# Reshaping a minibinder for a CMP/dCMP-type deaminase

The target is a CMP/dCMP-type deaminase domain-containing protein.

Target sequence: MSCEIAGSADIGHSIFELRSSERHRPIGGVHDVGERQTMTRDQMLAHLRAADEVAREAAAHGHHPFGAVLVGPDDSILMRQGNIDTVRHAETELSRRAATAYPAKFLWSCTLVSTGEPCAMCTGTLYWANIGRLVYGYEQEKLLAETGDHPENPTMNLASRTVLASGQKPIEVFGPFPEIEDELLSPHRTFWRR

Starting binder: GALEADEALLAKLQERRREVFEKIQELAERRLARAEAAEENEDYYEEEEEQEEDDYLMEELTEEYIAVVSLARAVRARIEAQEAEDEEEHQ

This is the structural model for those sequences.
């Protein structure tokens, strides 16, 4: 039995009854009779390409080539966000805007799709926004190989799965996607090597 | 039969899901626009009653959305189970 996020007045009145009806439901959700919201690999790839379009648009405006999209439970794109600066990363700004626009309970049904594996800051932000699924294209290590020690991108090498494993929510993680990796890394190969 | 009734119910649930989802999206856009306007102008003011109505409506829409999705999933599972039984009878 799990207690939903504190802070909602309606949840407080029903916590005991809700916990009784959902006793023994495993956190992680991956085993609920196989009827979890599904996103196929092809759908994930399509959304990664949408995030890539955002990343390329950011690069065209002089921003670092990172992009993210928020995908609803119906597989539609709800929000798009590119990188703005060294603190306002695509994933962090997307998560902040999403938390402003949608209740946490709804965002649990949503997916954050990012061209690259989110850094620790971005992963923490999507965790607190309560976004229930993360899809990312390339690993942080692959980006590091492209950027090296570039002064504008001193990457942190802490896997998003490691960050989320420290939390108490069963956020689903999909990635990397080797079949699209070169496509997603392509903007970085020109952007950082100049 | 029972299968046809479940298929009709599922179709109605999916239509309601889309209707509720569209309303959630419209309200989410309004909530985000309001927050961004407030960030740009610290003296920004909007009627407190209007904000409370939007928050209440969003809560109700979200509850309905979750319920409709849950029920649609259960009905779909029932349809799939019946279809599997029918296929076994023909083998």
């Amino acid at each position: 039995m799990s207690c939903e996020i504190a802070g909602s007045a309606d949840i407080g009145h029903s916590i005991f009854e809700l916990r009784s009806s959902e006793r023994h439901r495993p956190i992680g959700g991956v085993h609920d009779v196989g009827e979890r919201q599904t996103m196929t690999r092809d759908q994930m790839l399509a959304h990664l390409r949408a995030a890539d379009e955002v990343a390329r648009e950011a690069a065209a405006h002089g921003h670092h080539p990172f992009g993210a999209v928020l995908v609803g439970p119906d597989d539609s794109i709800l929000m798009r966000q590119g990188n703005i600066d060294t603190v306002r990363h695509a994933e962090t700004e997307l998560s902040r805007r999403a938390a402003t626009a949608y209740p946490a309970k709804f965002l649990w049904s949503c997916t954050l799709v990012s061209t690259g594996e989110p850094c620790a800051m971005c992963t923490g932000t999507l965790y607190w926004a309560n976004i229930g699924r993360l899809v990312y294209g390339y690993e942080q290590e692959k980006l590091l190989a492209e950027t090296g020690d570039h002064p504008e991108n001193p990457t942190m090498n802490l896997a998003s799965r490691t960050v989320l494993a420290s939390g108490q929510k069963p956020i689903e993680v999909f990635g990397p996607f080797p079949e699209i990796e070169d496509e997603l890394l392509s903007p970085h190969r020109t952007f950082w090597r100049r | 039969g029972a299968l046809e009734a479940d298929e009709a119910l599922l179709a109605k649930l999916q239509e309601r899901r889309r209707e509720v989802f569209e309303k959630i999206q419209e309200l989410a856009e309004r909530r985000l626009a309001r927050a961004e306007a407030a960030e740009e102008n610290e003296d920004y003011y909007e009627e407190e009653e209007e904000q409370e109505e939007d928050d209440y409506l969003m809560e109700e829409l979200t509850e309905e959305y979750i319920a409709v999705v849950s029920l649609a999933r259960a009905v779909r599972a029932r349809i799939e189970a019946q279809e599997a039984e029918d296929e076994e009878e023909h083998q």

None of these binders has been made or tested, so every structure and outcome is a computed prediction.

## 1. Phe21→His and Arg73→Lys

Phe21, on the binder's first helix, rests against the target's Pro73, Asp74, Leu78 and Phe106. Arg73, on its second helix, touches target Glu35.

The mutant scores level with the starting design, which stays in place. In a shifted pose, His21 hydrogen-bonds to target Asp74 and Lys73 to target Thr38. These polar contacts may offset the lost packing.

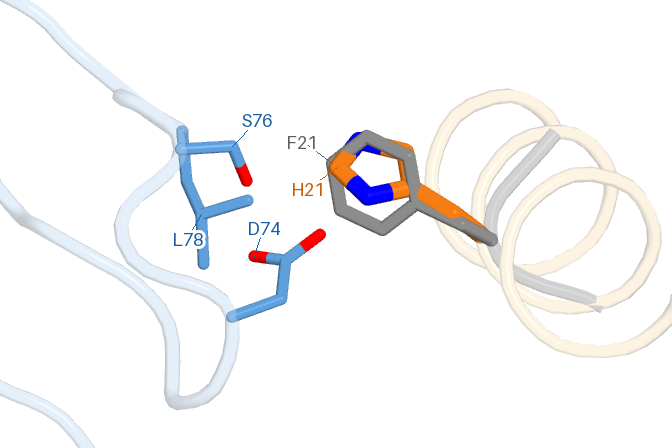
Phe21→His near target Asp74, Ser76 and Leu78, with the old side chain gray, the new one orange and target residues blue. Throughout, dashed lines are the polar contacts of just the one model drawn; the text counts only contacts that most of the models share.

## 2. Thr62→Trp and Glu63→Gln

On the second helix, Thr62 lies against the target's Lys105 and Phe106, while Glu63 forms a salt bridge with Lys105.

By the model, this pair is less likely to bind than the start. Trp62 keeps only Phe106, and neutral Gln63 loses the bridge, merely grazing target Met1. Added bulk, lost charge or both could be responsible.

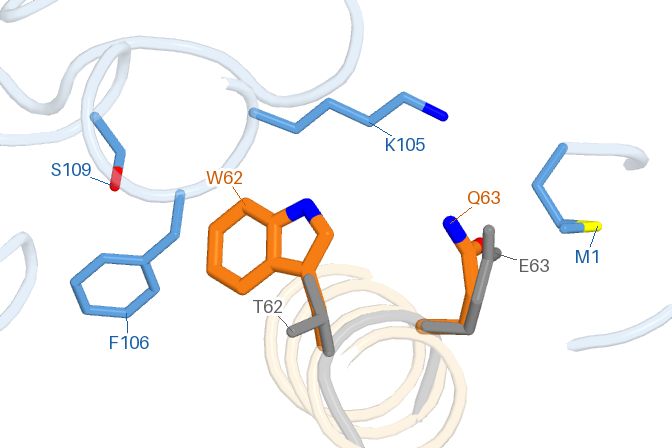
Thr62→Trp and Glu63→Gln with target Met1, Lys105, Phe106 and Ser109.

## 3. Met58→Tyr

Met58, earlier on the second helix, leans on Pro103 in a target loop.

The mutant scores far below the start. Tyr58 actually touches more, reaching from target Ala101 to Pro103 and hydrogen-bonding to the Ala101 backbone, so its contacts do not explain the drop. Perhaps a rigid ring is too bulky for this spot.

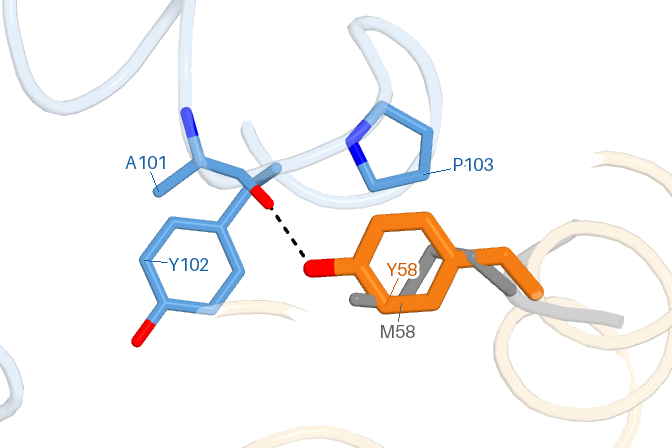
Met58→Tyr beside target Ala101, Tyr102 and Pro103.

## 4. Leu32→Ile and Tyr65→Lys

The binder's Leu32 sits against Arg97 and Thr100 on a target helix. Its Tyr65 covers target Pro73 and Phe106.

Binding becomes much less likely, by the model. Ile32 moves over to target Ala101, and Lys65 trades its nonpolar partners for a salt bridge with target Asp74. The bridge may be poor compensation for the ring, though either replacement could carry the cost.

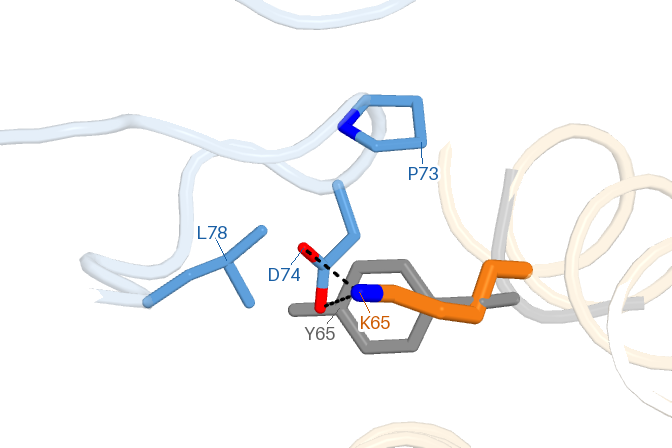
Tyr65→Lys near target Pro73, Asp74 and Leu78.

## 5. Thr62→Met

This time Thr62, the binder residue against target Lys105 and Phe106, changes alone.

The result scores below the start. Met62 keeps both partners and adds target Pro103, but the pose shifts and binder Ile24 loses Phe106. Together with the tryptophan mutant, this suggests limited room at position 62.

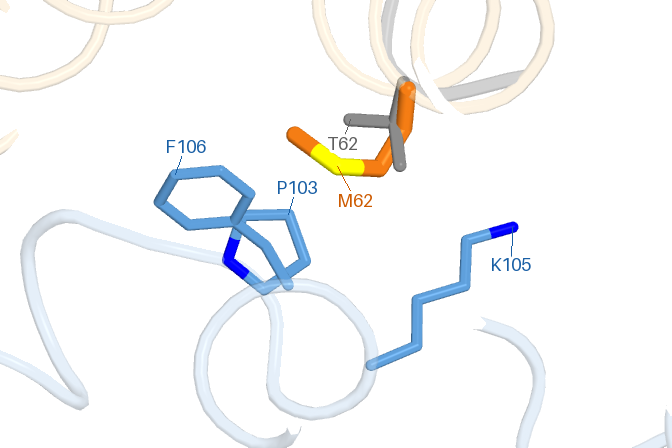
Thr62→Met with target Pro103, Lys105 and Phe106.

## 6. Met58→Lys and Arg73→Gln

The binder's Met58 touches target Pro103, and its Arg73 touches target Glu35.

The model finds this mutant about as likely to bind as the start, which remains the best design so far. Lys58 stays on Pro103 and hydrogen-bonds to the target's Ala101 backbone, while Gln73 only brushes target Glu35 and Gln37. Lysine's flexible carbon chain can probably stand in for methionine.

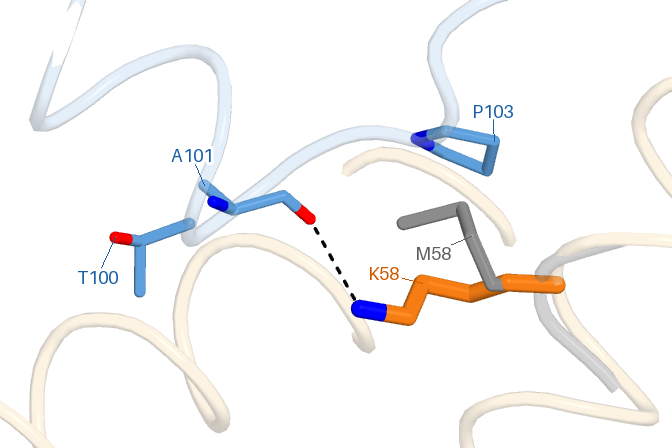
Met58→Lys beside target Thr100, Ala101 and Pro103.

## 7. Leu32→Thr and Met58→Ile

These replacements alter the binder's contacts with target Arg97 and Thr100 (from Leu32) and Pro103 (from Met58).

The mutant scores about even with the start and is not kept. Ile58 preserves the Pro103 contact, whereas the short Thr32 just skims target Met79 and Ala101. In this pose, leucine's packing appears dispensable, or is offset by new hydrogen bonds from binder Gln25 and Arg31.

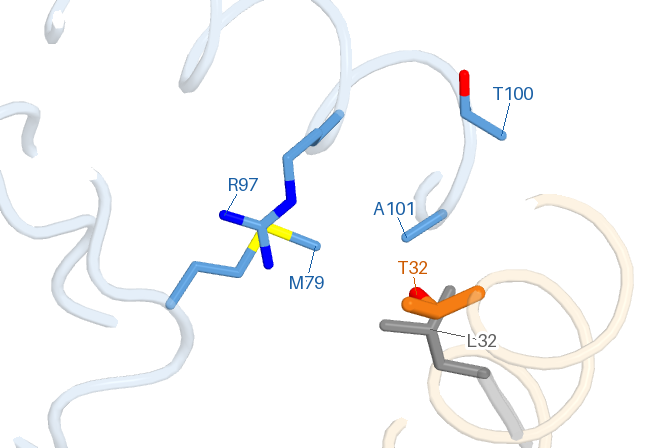
Leu32→Thr with target Met79, Arg97, Thr100 and Ala101.

## 8. Leu32→Trp and Ala35→Gln

Binder Leu32 rests on target Arg97 and Thr100, and Ala35, a helical turn away, only grazes Thr100.

This mutant is far less likely to bind than the start, by the model. Trp32 keeps both partners and Gln35 settles against Thr100, but the pose moves. Enlarging two neighbors at once may crowd the target helix.

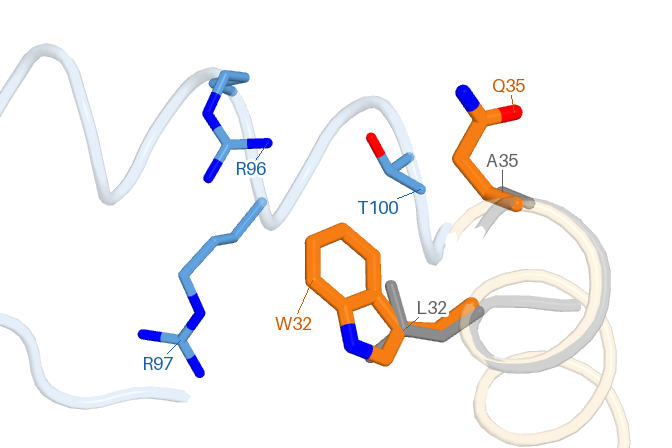
Leu32→Trp and Ala35→Gln facing target Arg96, Arg97 and Thr100.

## 9. Phe21→Val and Ala28→Gln

Binder Phe21 contacts target Pro73, Asp74, Leu78 and Phe106, while binder Ala28 tucks against target Ala101 and Tyr102.

The pair scores far below the start. The model cannot place the binder reliably, so there are no new contacts to read. Valine may leave a gap, or glutamine may not fit where alanine does.

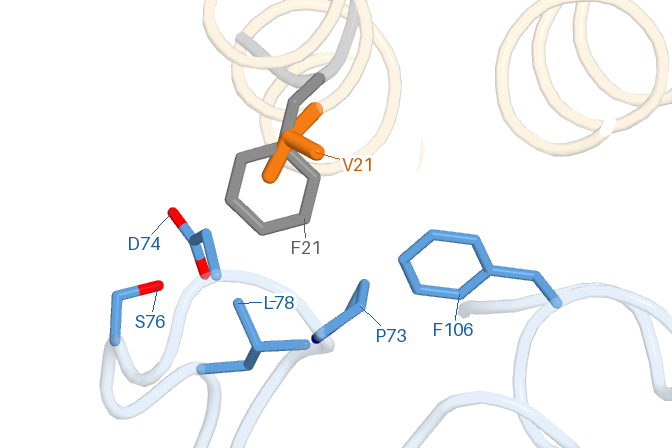
Phe21→Val laid onto the earlier pose, near target Pro73, Asp74, Leu78 and Phe106.

## 10. Phe21→Trp and Arg76→Asn

Here the binder's ring against target Pro73, Asp74, Leu78 and Phe106 grows larger. Binder Arg76 has no lasting target contact.

By the model, the chance of binding hardly changes, and the start is retained. Trp21 holds only Leu78 in a shifted pose, and Asn76 also finds no steady partner. Since histidine is tolerated too, position 21 seems to accept rings of different sizes.

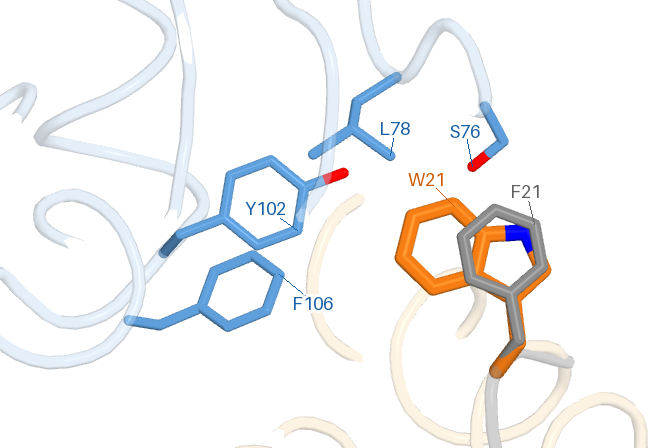
Phe21→Trp with target Ser76, Leu78, Tyr102 and Phe106.

## 11. Gln25→Leu and Tyr65→Met

Gln25, on the binder's first helix, touches Leu78 in a target strand. Binder Tyr65 spans target Pro73 and Phe106.

The mutant lands below the start. Leu25 turns to target Tyr102, and Met65 keeps Pro73 but loses Phe106. As with lysine, removing the ring at 65 may hurt, although the replacement at 25 could also matter.

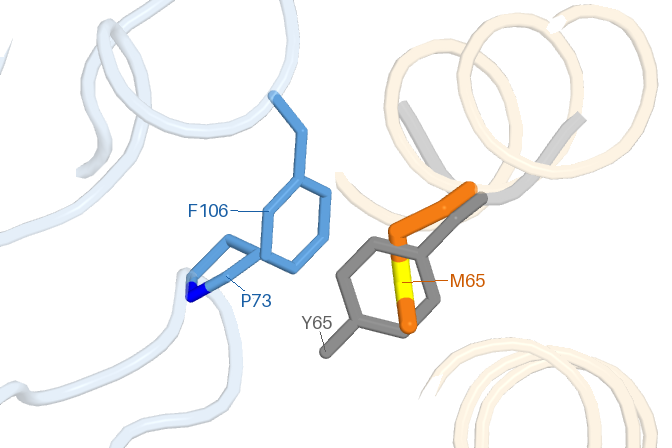
Tyr65→Met near target Pro73 and Phe106.

## 12. Glu80→Arg

This replacement reverses a charge far along the binder's second helix, where Glu80 has no steady target partner.

The mutant scores much like the start and is set aside. Arg80 makes no lasting contact either, which probably explains the indifference.

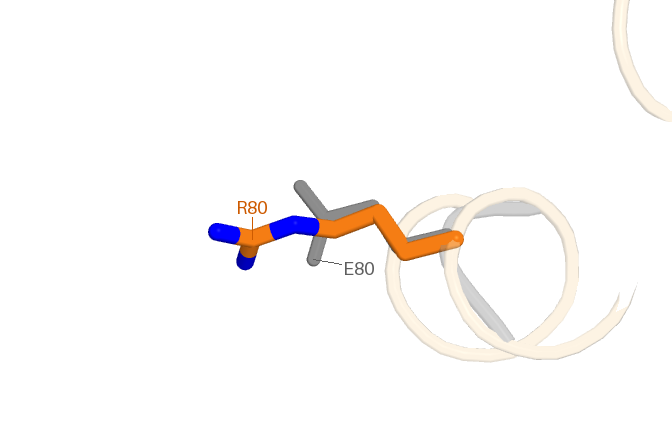
Glu80→Arg, with no target residue close enough to draw.

## 13. Tyr65→Phe

Binder Tyr65, lying on target Pro73 and Phe106, loses only its hydroxyl group.

By the model, the mutant is more likely to bind, and it becomes the best design so far. Phe65 keeps both partners and adds target Asp74. The pose shifts, giving binder Arg17 a salt bridge to Asp74 and binder Gln25 a hydrogen bond to target Tyr102.

Both bonds also appear in weaker-scoring mutants, so they cannot be the whole explanation. More likely, a plain ring suits this largely nonpolar patch, with no hydroxyl to satisfy. Binder Phe21 gives up Pro73, Asp74 and Phe106 without preventing the gain.

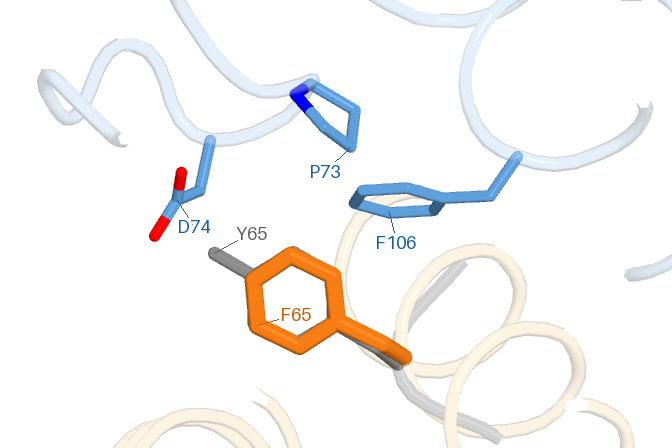
Tyr65→Phe with target Pro73, Asp74 and Phe106.

## 14. Thr62→Phe

In the Phe65 design, binder Thr62 sits against target Pro103 and Phe106.

The mutant scores far below the best design so far. Phe62 touches target Lys105 and Phe106, but binder Glu63 loses its Lys105 salt bridge and binder Ile66 leaves target Phe106 and Ser109. Every larger residue tried at 62 accompanies a drop, suggesting that bulk here unseats the second helix.

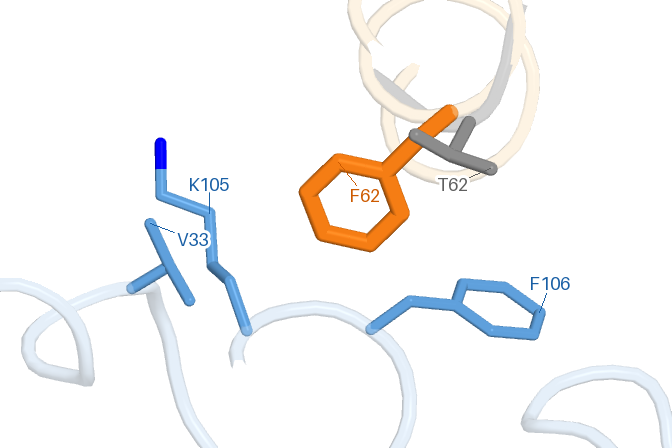
Thr62→Phe near target Val33, Lys105 and Phe106.

## 15. Gln14→Ile and Arg17→His

Both positions lie early on the first helix of the Phe65 design. Gln14 has no steady partner, and Arg17 forms the salt bridge with target Asp74.

This mutant scores above its parent and takes over as the best design so far. Ile14 rests on target His13 and Phe16. His17 hydrogen-bonds to Asp74 while nestling against target Ile11 and Phe16.

In the shifted pose, binder Phe21 also reaches target Ser8 and Ile11, and binder Gln25 reaches target Ile5. The gain plausibly comes from engaging the target's N-terminal segment, though neither replacement can be credited alone.

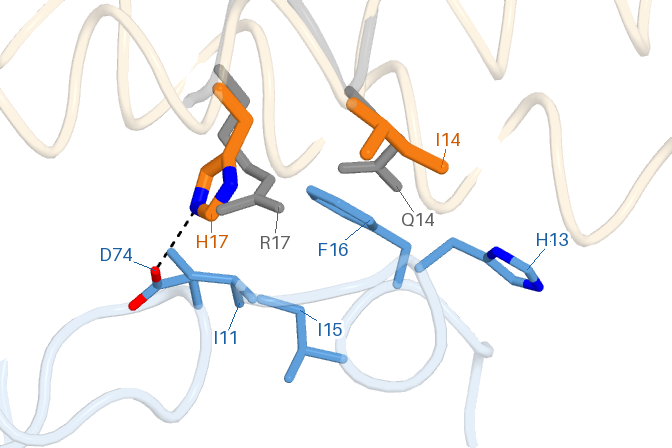
Gln14→Ile and Arg17→His with target Ile11, His13, Ile15, Phe16 and Asp74.

## 16. Leu32→Gln and Arg73→Ile

Binder Leu32 now contacts target Ile5, Arg97, Thr100 and Ala101. Binder Arg73 hydrogen-bonds to the target's Gln37 and the backbones of Ile15 and Pro73, and lies on Phe16 and Leu18, near the like-charged Arg19.

The model makes this mutant much less likely to bind than the best design so far. Gln32 scarcely reaches the target, and Ile73 keeps only Gln37, without hydrogen bonds. Both positions tolerate some changes in the starting pose, so their richer contacts in this one may make them harder to replace.

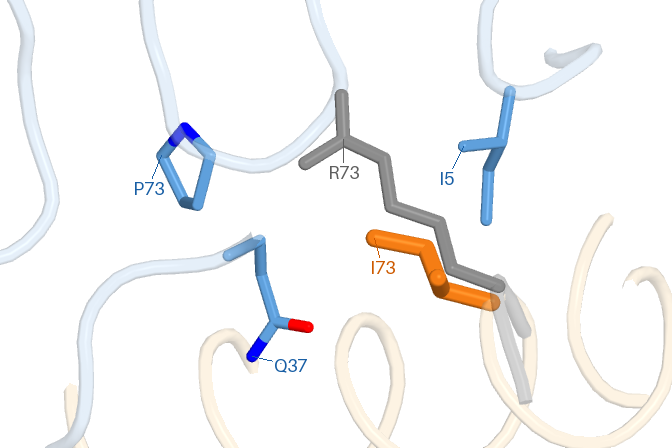
Binder Arg73→Ile with target Ile5, Gln37 and Pro73.

## What this target wants

The best design overall comes from mutant 15 and carries Gln14→Ile, Arg17→His and Tyr65→Phe. It scores above the start, with a confidently predicted interface.

Final binder: GALEADEALLAKLIERHREVFEKIQELAERRLARAEAAEENEDYYEEEEEQEEDDYLMEELTEEFIAVVSLARAVRARIEAQEAEDEEEHQ

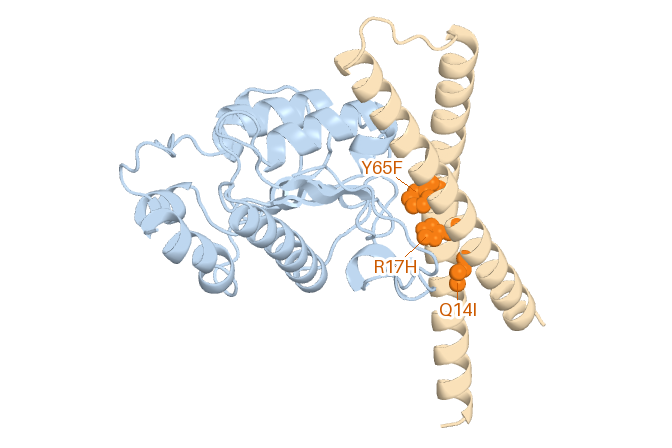
The final complex, with the target pale blue, the binder pale orange and side chains that differ from the start as orange spheres.

On the binder's second helix, the predictions favor phenylalanine at 65, against target Pro73, Asp74 and Phe106, and a small residue such as threonine at 62. Position 58 appears to accept several nonaromatic side chains against target Pro103. Arg73 is worth keeping for its modelled hydrogen bonds.

On the first helix, they favor Ile14 and His17 together, covering target Phe16 and its neighbors, and a ring at 21. Gln25 supplies hydrogen bonds to target Tyr102 and nearby backbone, while compact Ala28 and medium-sized Leu32 fit along the target surface from Arg97 to Tyr102. Support for these last three is less direct, since they only change in pairs.

The predictions argue against enlarging position 62, placing tyrosine at 58 and, more tentatively, removing the ring at 65 or crowding 32 and 35. Extra contacts alone are a poor guide, because several mutants gain them and still score lower.